A nanobody against the toxin RelE

We start with a 118-residue nanobody that sits against a helix and neighbouring loops of the bacterial toxin RelE. Every structure and effect on binding described here is computed, and none comes from a laboratory measurement.

The target sequence is: MALIMTYTLQYADSVVHEDIPALPKQKLQIKKAIEERLAVDPVGLGKPLRYSLLGHRRLRVGDWRVIYRIEKNVVKIVKIGNRKDVYES

The starting nanobody is: EVQLVESGGGLVQPGGSLTLSCAASGFTFRDFTMAWYRQAPGKKRELVAGITTDGRTSYMDSVKGRFTISRDNAKNSVYLQMNSLRAEDTAVYYCAAFSRRDGDDIYWGQGTLVTVSS

A model of the two together, with the target as the first chain:
């Protein structure tokens, strides 16, 4: 039984132009860690979100949070932020 | 304490076969997504195959049809059957476990070397 779980990652324009450039000096390490998780199991490794973010999921990577949604085999990354910025109360 | 111990690596001729094993301990194995990664000298570590908790599998394009990932929850083990090996499959192969908990890390084994050479 072969199940296709190979996911294509896509980044929203704001993530490419704002969130990734704002990452600290270890940004490549953070990006690699995000991609490794989302490539293998974006359903199981992230938690579903509610309310205004319904249909989106959240992945945790160290102090960083990744907001994304899954459409068929495409993982669309819509926000990357520090846990302090993402969970401001 | 989480431990992942890979075995089964070695020297094999092109076209040959090899089975890698990864024995896991220190966590509830059935609740983790497991994967094999590989890293050739001077290259980035890349996903080779993954298997979710409910048994769904994924493969990089270049190994599809040649490699098979499987898991045995009773033995806390994940396997990689590698057939039709090529020189470009030469790498250190790492077992990886993906935690679902807050503060999530990927747990890595120490790796097992596979050399495909005539």
């Amino acid at each position: 039984m072969a199940l296709i779980m190979t996911y294509t990652l896509q980044y929203a324009d704001s993530v490419v132009h704002e969130d990734i450039p704002a990452l600290p000096k270890q940004k490549l390490q953070i990006k690699k860690a995000i991609e490794e998780r989302l490539a293998v199991d974006p359903v199981g490794l992230g938690k579903p979100l509610r309310y205004s973010l319904l249909g989106h999921r959240r992945l945790r990577v160290g102090d960083w949070r990744v907001i994304y949604r899954i459409e068929k085999n495409v993982v669309k990354i819509v926000k990357i932020g520090n846990r302090k910025d993402v969970y401001e109360s | 304490e989480v431990q992942l111990v890979e075995s089964g690596g070695g020297l094999v001729q092109p076209g040959g076969s090899l089975t890698l094993s990864c024995a896991a301990s220190g966590f509830t194995f059935r609740d983790f997504t497991m994967a094999w990664y590989r890293q050739a000298p001077g290259k980035k570590r890349e996903l080779v195959a993954g298997i979710t908790t409910d048994g769904r599998t994924s493969y990089m394009d270049s190994v599809k049809g040649r490699f098979t990932i499987s898991r045995d929850n009773a033995k806390n083990s994940v396997y990689l059957q590698m057939n039709s090996l090529r020189a470009e499959d030469t790498a250190v192969y790492y077992c990886a476990a993906f935690s679902r908990r807050d503060g999530d890390d990927i747990y890595w084994g120490q790796g097992t070397l596979v050399t495909v050479s005539s």

Numbering is sequential along each chain, and residues belong to the nanobody unless marked as RelE's. Framework residues Tyr37, Arg45 and Trp108 gather around RelE Glu36, while Leu47 and Phe98 lie against RelE Val40. Thr33 in CDR1 and Thr52 in CDR2 meet RelE Asp41, and Asp102 in CDR3 pairs with RelE Lys47.

Ala35 just grazes RelE Val40. Does the p.Ala35Tyr mutant bind more tightly or more loosely than our baseline, the best design so far? More loosely, the prediction says. No reliable pose emerges, perhaps because the ring needs more room than a methyl group leaves.

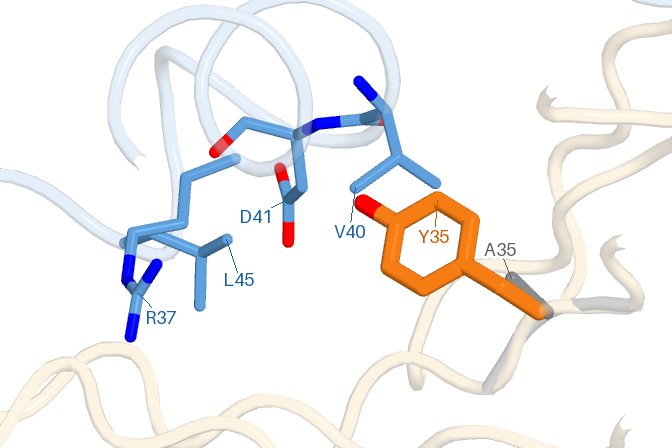
The p.Ala35Tyr mutant is laid onto the earlier pose, with the old side chain gray, the new one orange, and RelE Arg37, Val40, Asp41 and Leu45 blue. These views use one predicted model apiece and draw its polar contacts as dashes; the text follows the consensus of the predictions, so the two can differ.

Ser58 in CDR2 brushes RelE Met5 and Thr6. Should we worry that p.Ser58Thr might wreck binding? No, it is predicted to enhance it, and this mutant becomes the baseline. Thr58 hydrogen-bonds to the backbone of RelE Ala39 and rests against RelE Ala39 and Val40. Its added methyl probably suits that nonpolar patch, though contacts also shift elsewhere.

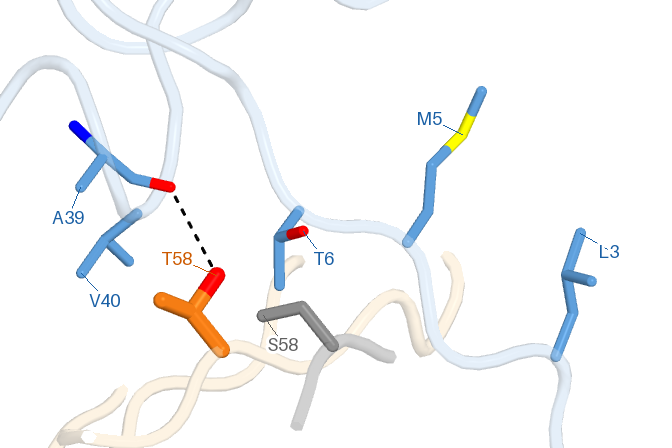
The p.Ser58Thr edit is shown with RelE Met5, Thr6, Ala39 and Val40.

Thr33 lies against RelE Asp41 and hydrogen-bonds to it. Does p.Thr33Asp bind more tightly than the baseline? No, it is predicted to bind far less tightly. The model cannot place it reliably, and repulsion between two carboxylates is a likely cause.

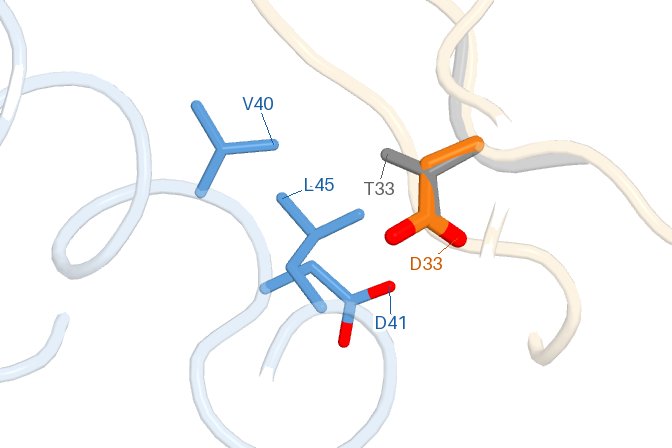
The p.Thr33Asp mutant is laid onto the earlier pose beside RelE Val40, Asp41 and Leu45.

Gly50 in CDR2 makes faint contact with RelE Val40. Is p.Gly50Ala likely to make the nanobody stickier? No, it is expected to be less sticky. Ala50 still only skims that valine, and although new polar contacts appear, Tyr37, Arg45 and Thr58 lose hydrogen bonds to the RelE helix. Even a methyl may nudge the partners out of position.

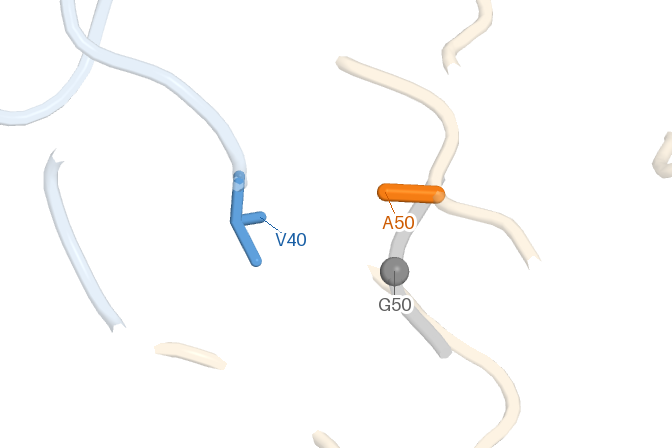
The p.Gly50Ala edit is shown beside RelE Val40.

Arg100 in CDR3 scarcely reaches RelE Gly44. After p.Arg100Tyr, does binding go down? Yes, predicted binding falls steeply, with no dependable pose. So light a contact does not explain the loss.

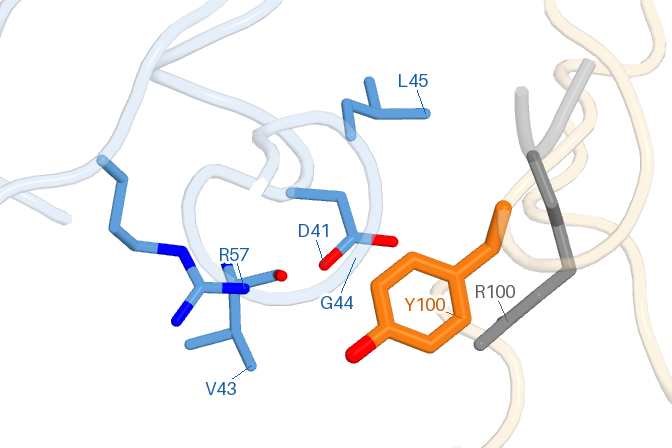
The p.Arg100Tyr mutant is laid onto the earlier pose near RelE Asp41, Gly44 and Leu45.

Suppose we are deciding whether to order p.Thr33Lys, which replaces the hydroxyl bonded to RelE Asp41 with a positive charge. Is it better or worse than the baseline? Far worse in predicted binding, and its placement is uncertain. Lysine is probably too long to profit from the opposite charge so close by.

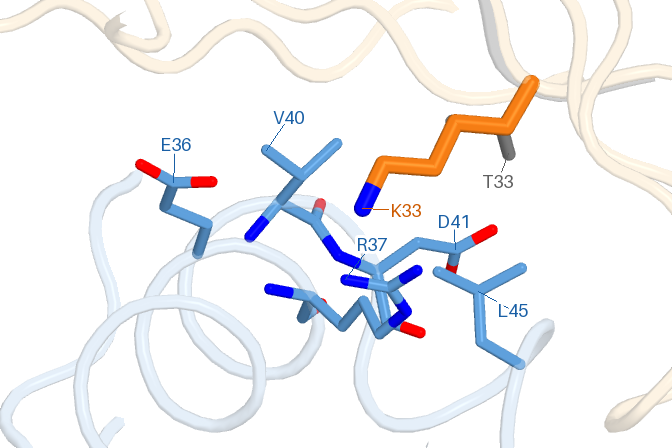
The p.Thr33Lys mutant is laid onto the earlier pose near RelE Val40, Asp41 and Leu45.

Asp102 now forms a salt bridge with RelE Arg60, and the Gly103 backbone hydrogen-bonds to RelE Arg37. Would you say p.Asp102Phe with p.Gly103Tyr tightens or loosens binding? It loosens it, according to the model. Phe102 finds no lasting partner, and Tyr103 merely brushes RelE Arg60. Losing an acid beside this basic patch may matter, but the two edits cannot be separated.

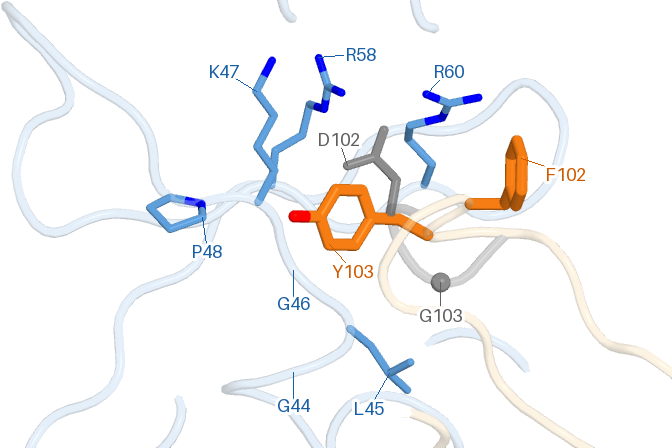
The p.Asp102Phe and p.Gly103Tyr edits are shown with RelE Lys47, Arg58 and Arg60.

The p.Thr33Tyr edit keeps a hydroxyl at the position that bonds to RelE Asp41. Is there cause for concern? Yes, binding is predicted to worsen greatly, with no trustworthy pose. The ring probably carries the hydroxyl too far out. Together with aspartate and lysine, this suggests that the site needs something short and neutral.

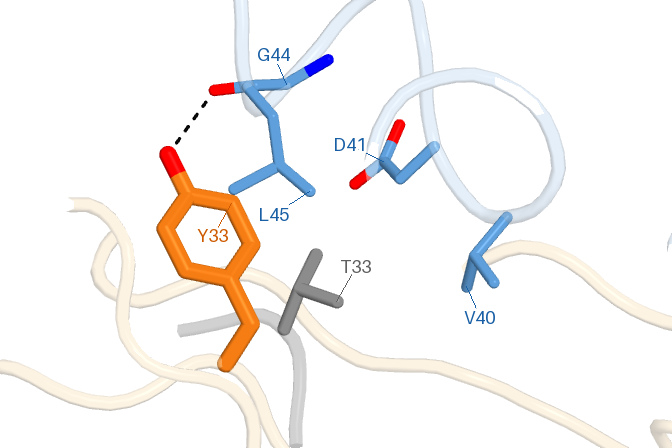
The p.Thr33Tyr edit is shown with RelE Val40, Asp41, Gly44 and Leu45.

Thr57 lightly touches RelE Ile4, Met5 and Thr6, while Thr58 holds RelE Ala39 and Val40. Does p.Thr57Met with p.Thr58Phe bind more tightly than the baseline? No, its computed binding is far weaker, and it has no convincing pose. Phenylalanine cannot make the threonine's side-chain hydrogen bond, but either edit could be responsible.

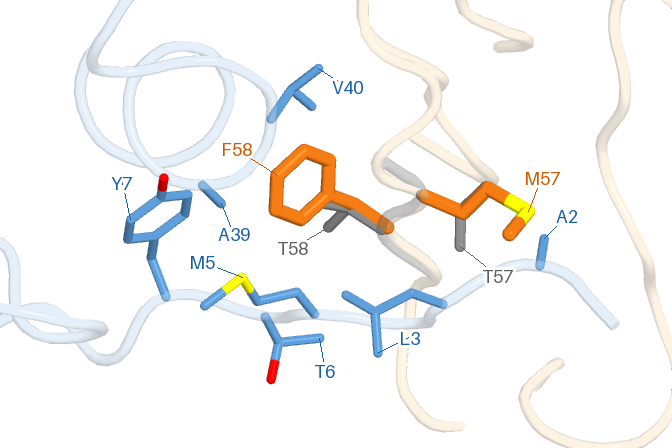
The mutant with p.Thr57Met and p.Thr58Phe is laid onto the earlier pose near RelE Met5, Thr6, Ala39 and Val40.

Take that same Thr57, loosely set against RelE's N-terminal stretch. Is p.Thr57Leu likely to make the nanobody stickier? Yes, it is predicted to be stickier, and it joins Thr58 in the baseline. Leu57 nestles against RelE Ala2 and Ile4, and its backbone hydrogen-bonds to those of RelE Leu3 and Met5. Hydrophobic packing plausibly steadies this strand-like pairing, outweighing the loss of the Thr58 bond to RelE Ala39.

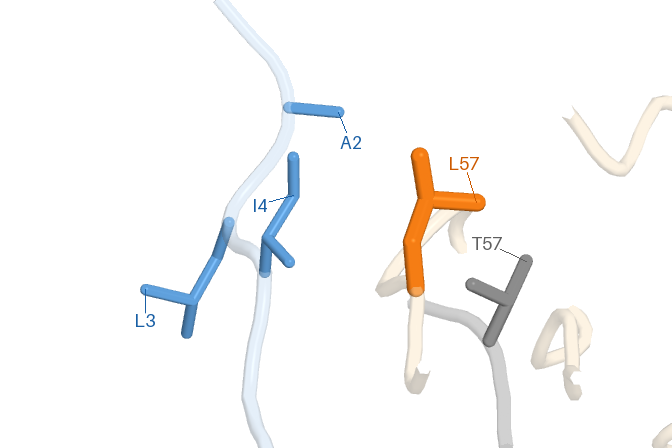
The p.Thr57Leu edit is shown with RelE Ala2, Leu3 and Ile4.

Phe98 presses on RelE Glu36, Arg37, Val40 and Leu45, and Ile106 leans on RelE Arg37. After p.Phe98Trp and p.Ile106Leu, does binding drop? Yes, modelled binding drops sharply, leaving no clear pose. The larger indole may overfill a snug site, although neither edit is tested alone.

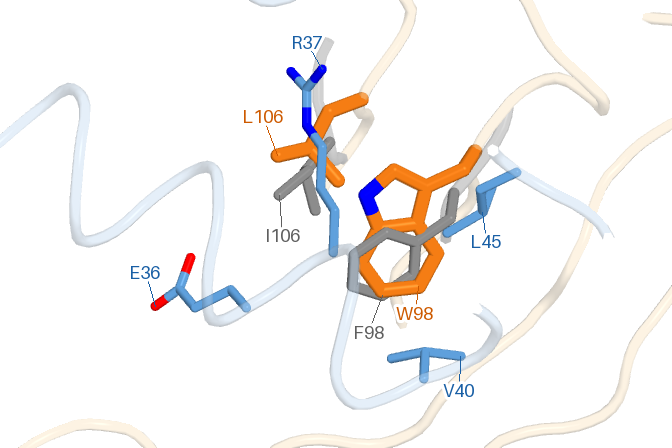
The p.Phe98Trp and p.Ile106Leu edits are shown with RelE Glu36, Arg37, Val40 and Leu45.

In this baseline, Asp102 forms salt bridges with RelE Lys47 and Arg58 and touches RelE Arg60, while Ile106 meets RelE Arg37. If we ordered p.Asp102Glu with p.Ile106Pro, should we expect better or worse binding? Better, by prediction, and both edits enter the baseline. Glu102 pairs with RelE Arg58 and rests on RelE Arg60. Pro106 keeps the contact with RelE Arg37, which gains a salt bridge from Asp105 but loses a hydrogen bond from Asp104. Longer reach or a stiffer loop could help, so the credit belongs to the pair.

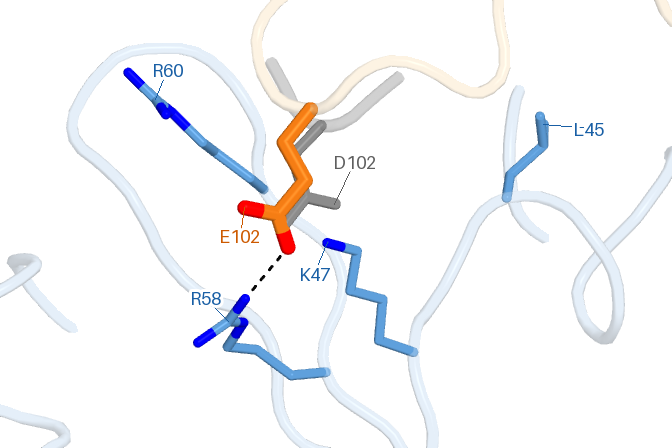
The p.Asp102Glu edit is shown with RelE Lys47, Arg58 and Arg60.

Arg56 in CDR2 now makes a salt bridge with RelE Asp41 and lies along RelE Val43. Does p.Arg56Tyr hold on more tightly or more loosely? Far more loosely, in the model. Tyr56 settles against RelE Leu3 instead, which apparently cannot repay the lost charge pair.

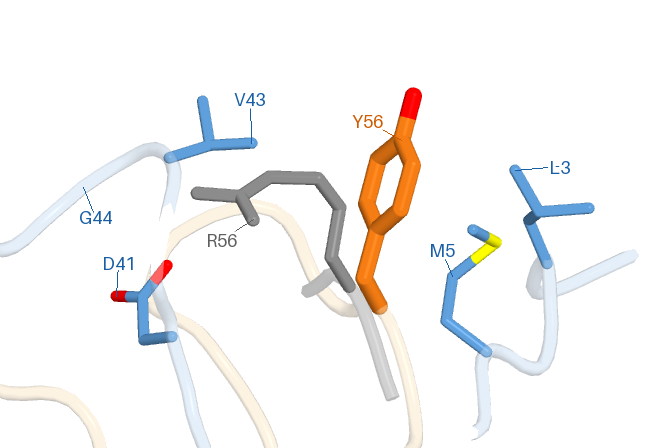
The p.Arg56Tyr edit is shown with RelE Leu3, Asp41 and Val43.

Need we fear p.Arg56Trp, which puts a broader ring in place of the same arginine beside RelE Asp41 and Val43? Yes, predicted binding is much worse, and the pose is unresolved. Both aromatic edits remove the positive charge, which again points to the salt bridge.

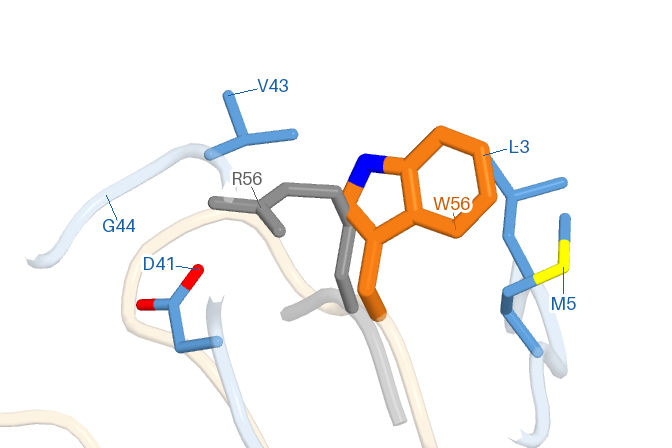
The p.Arg56Trp edit is shown with RelE Leu3, Asp41 and Val43.

Gly55 grazes RelE Ala2, and Thr58 now hydrogen-bonds to the backbone of RelE Val40. Does p.Gly55Tyr with p.Thr58Tyr bind more tightly than the baseline? No, less tightly, as computed. Tyr55 pairs backbone to backbone with RelE Leu3, and Tyr58 lies on RelE Ala39 and Val40, so a ring can fit there. Losing the threonine's bond and the Arg45 salt bridge to RelE Glu36 may outweigh those gains, though neither edit can be singled out.

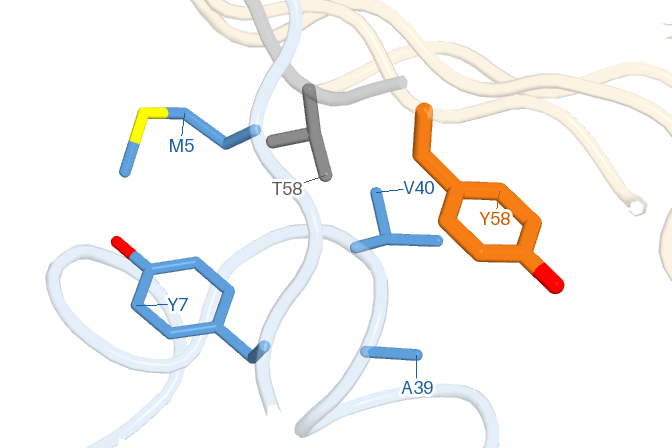
The p.Thr58Tyr edit is shown with RelE Met5, Tyr7, Ala39 and Val40.

Arg100 only skims RelE Gly44 and Leu45. Does binding fall after p.Arg100Pro? Yes, it is predicted to fall a long way, with no reliable placement. Contacts again offer little explanation. Since tyrosine also fares badly, arginine may support the loop's shape or complement nearby charge.

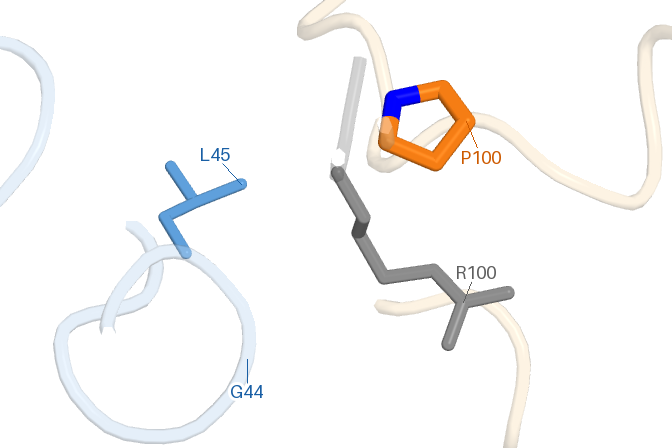
The p.Arg100Pro mutant is laid onto the earlier pose beside RelE Gly44 and Leu45.

Thr58 bonds to the RelE Val40 backbone, and Ser99 in CDR3 brushes RelE Leu45. Would p.Thr58Glu with p.Ser99Arg be a better or worse choice than the baseline? Far worse, as predicted binding plunges and no credible pose remains. Each edit swaps a small hydroxyl side chain for a long charged one, and either might disturb the fit.

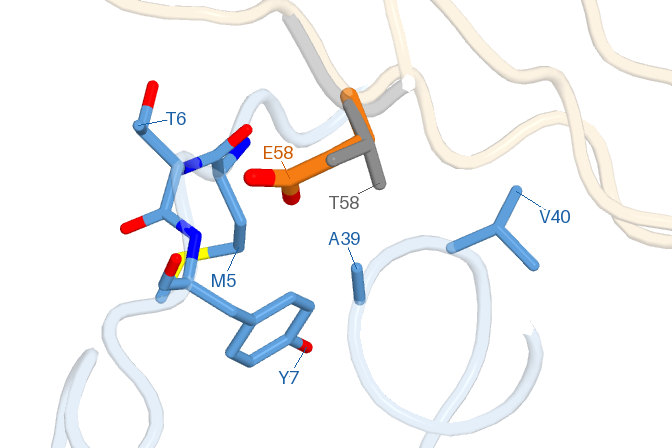
The p.Thr58Glu edit is shown, with the mutant laid onto the earlier pose, near RelE Met5, Ala39 and Val40.

The best design overall carries p.Thr57Leu, p.Ser58Thr, p.Asp102Glu and p.Ile106Pro. It is predicted to bind far better than the start, with a confidently modelled interface.

Its sequence is: EVQLVESGGGLVQPGGSLTLSCAASGFTFRDFTMAWYRQAPGKKRELVAGITTDGRLTYMDSVKGRFTISRDNAKNSVYLQMNSLRAEDTAVYYCAAFSRREGDDPYWGQGTLVTVSS

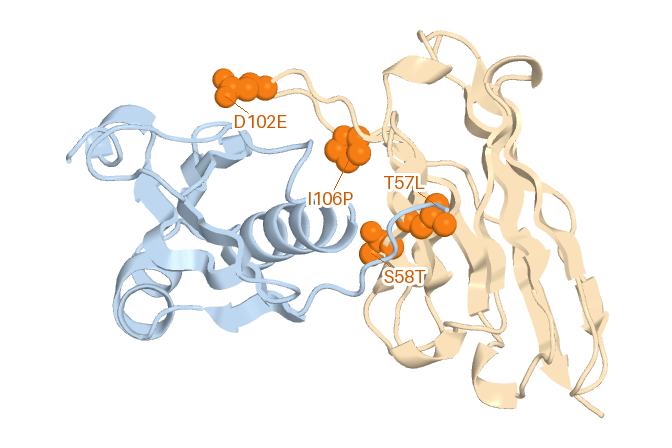
The whole final complex shows RelE in pale blue and the nanobody in pale orange, with side chains that differ from the start as orange spheres.

So what does RelE want from a binder? The predictions favor a close nonpolar fit around RelE Val40, supplied by Leu47 and Phe98, with Ala35 and Gly50 kept small and the framework surrounding RelE Glu36. At RelE Asp41 they favor the short, neutral Thr33 and the positive Arg56. Leucine at 57 suits RelE's N-terminal stretch, where the Tyr59 backbone also pairs, and threonine at 58 offers a hydroxyl to the helix backbone. In CDR3, they favor Glu102 together with Pro106, so that Glu102 and Asp105 face RelE Arg58 and Arg37 respectively.

They argue against bulk or charge at 33, larger residues at 35 and 50, aromatic rings at 56, and replacing Arg100, however slight its contacts look. On the weaker evidence of paired edits, they also advise against rings or charge at 58, a larger ring at 98, and giving up the acid at 102.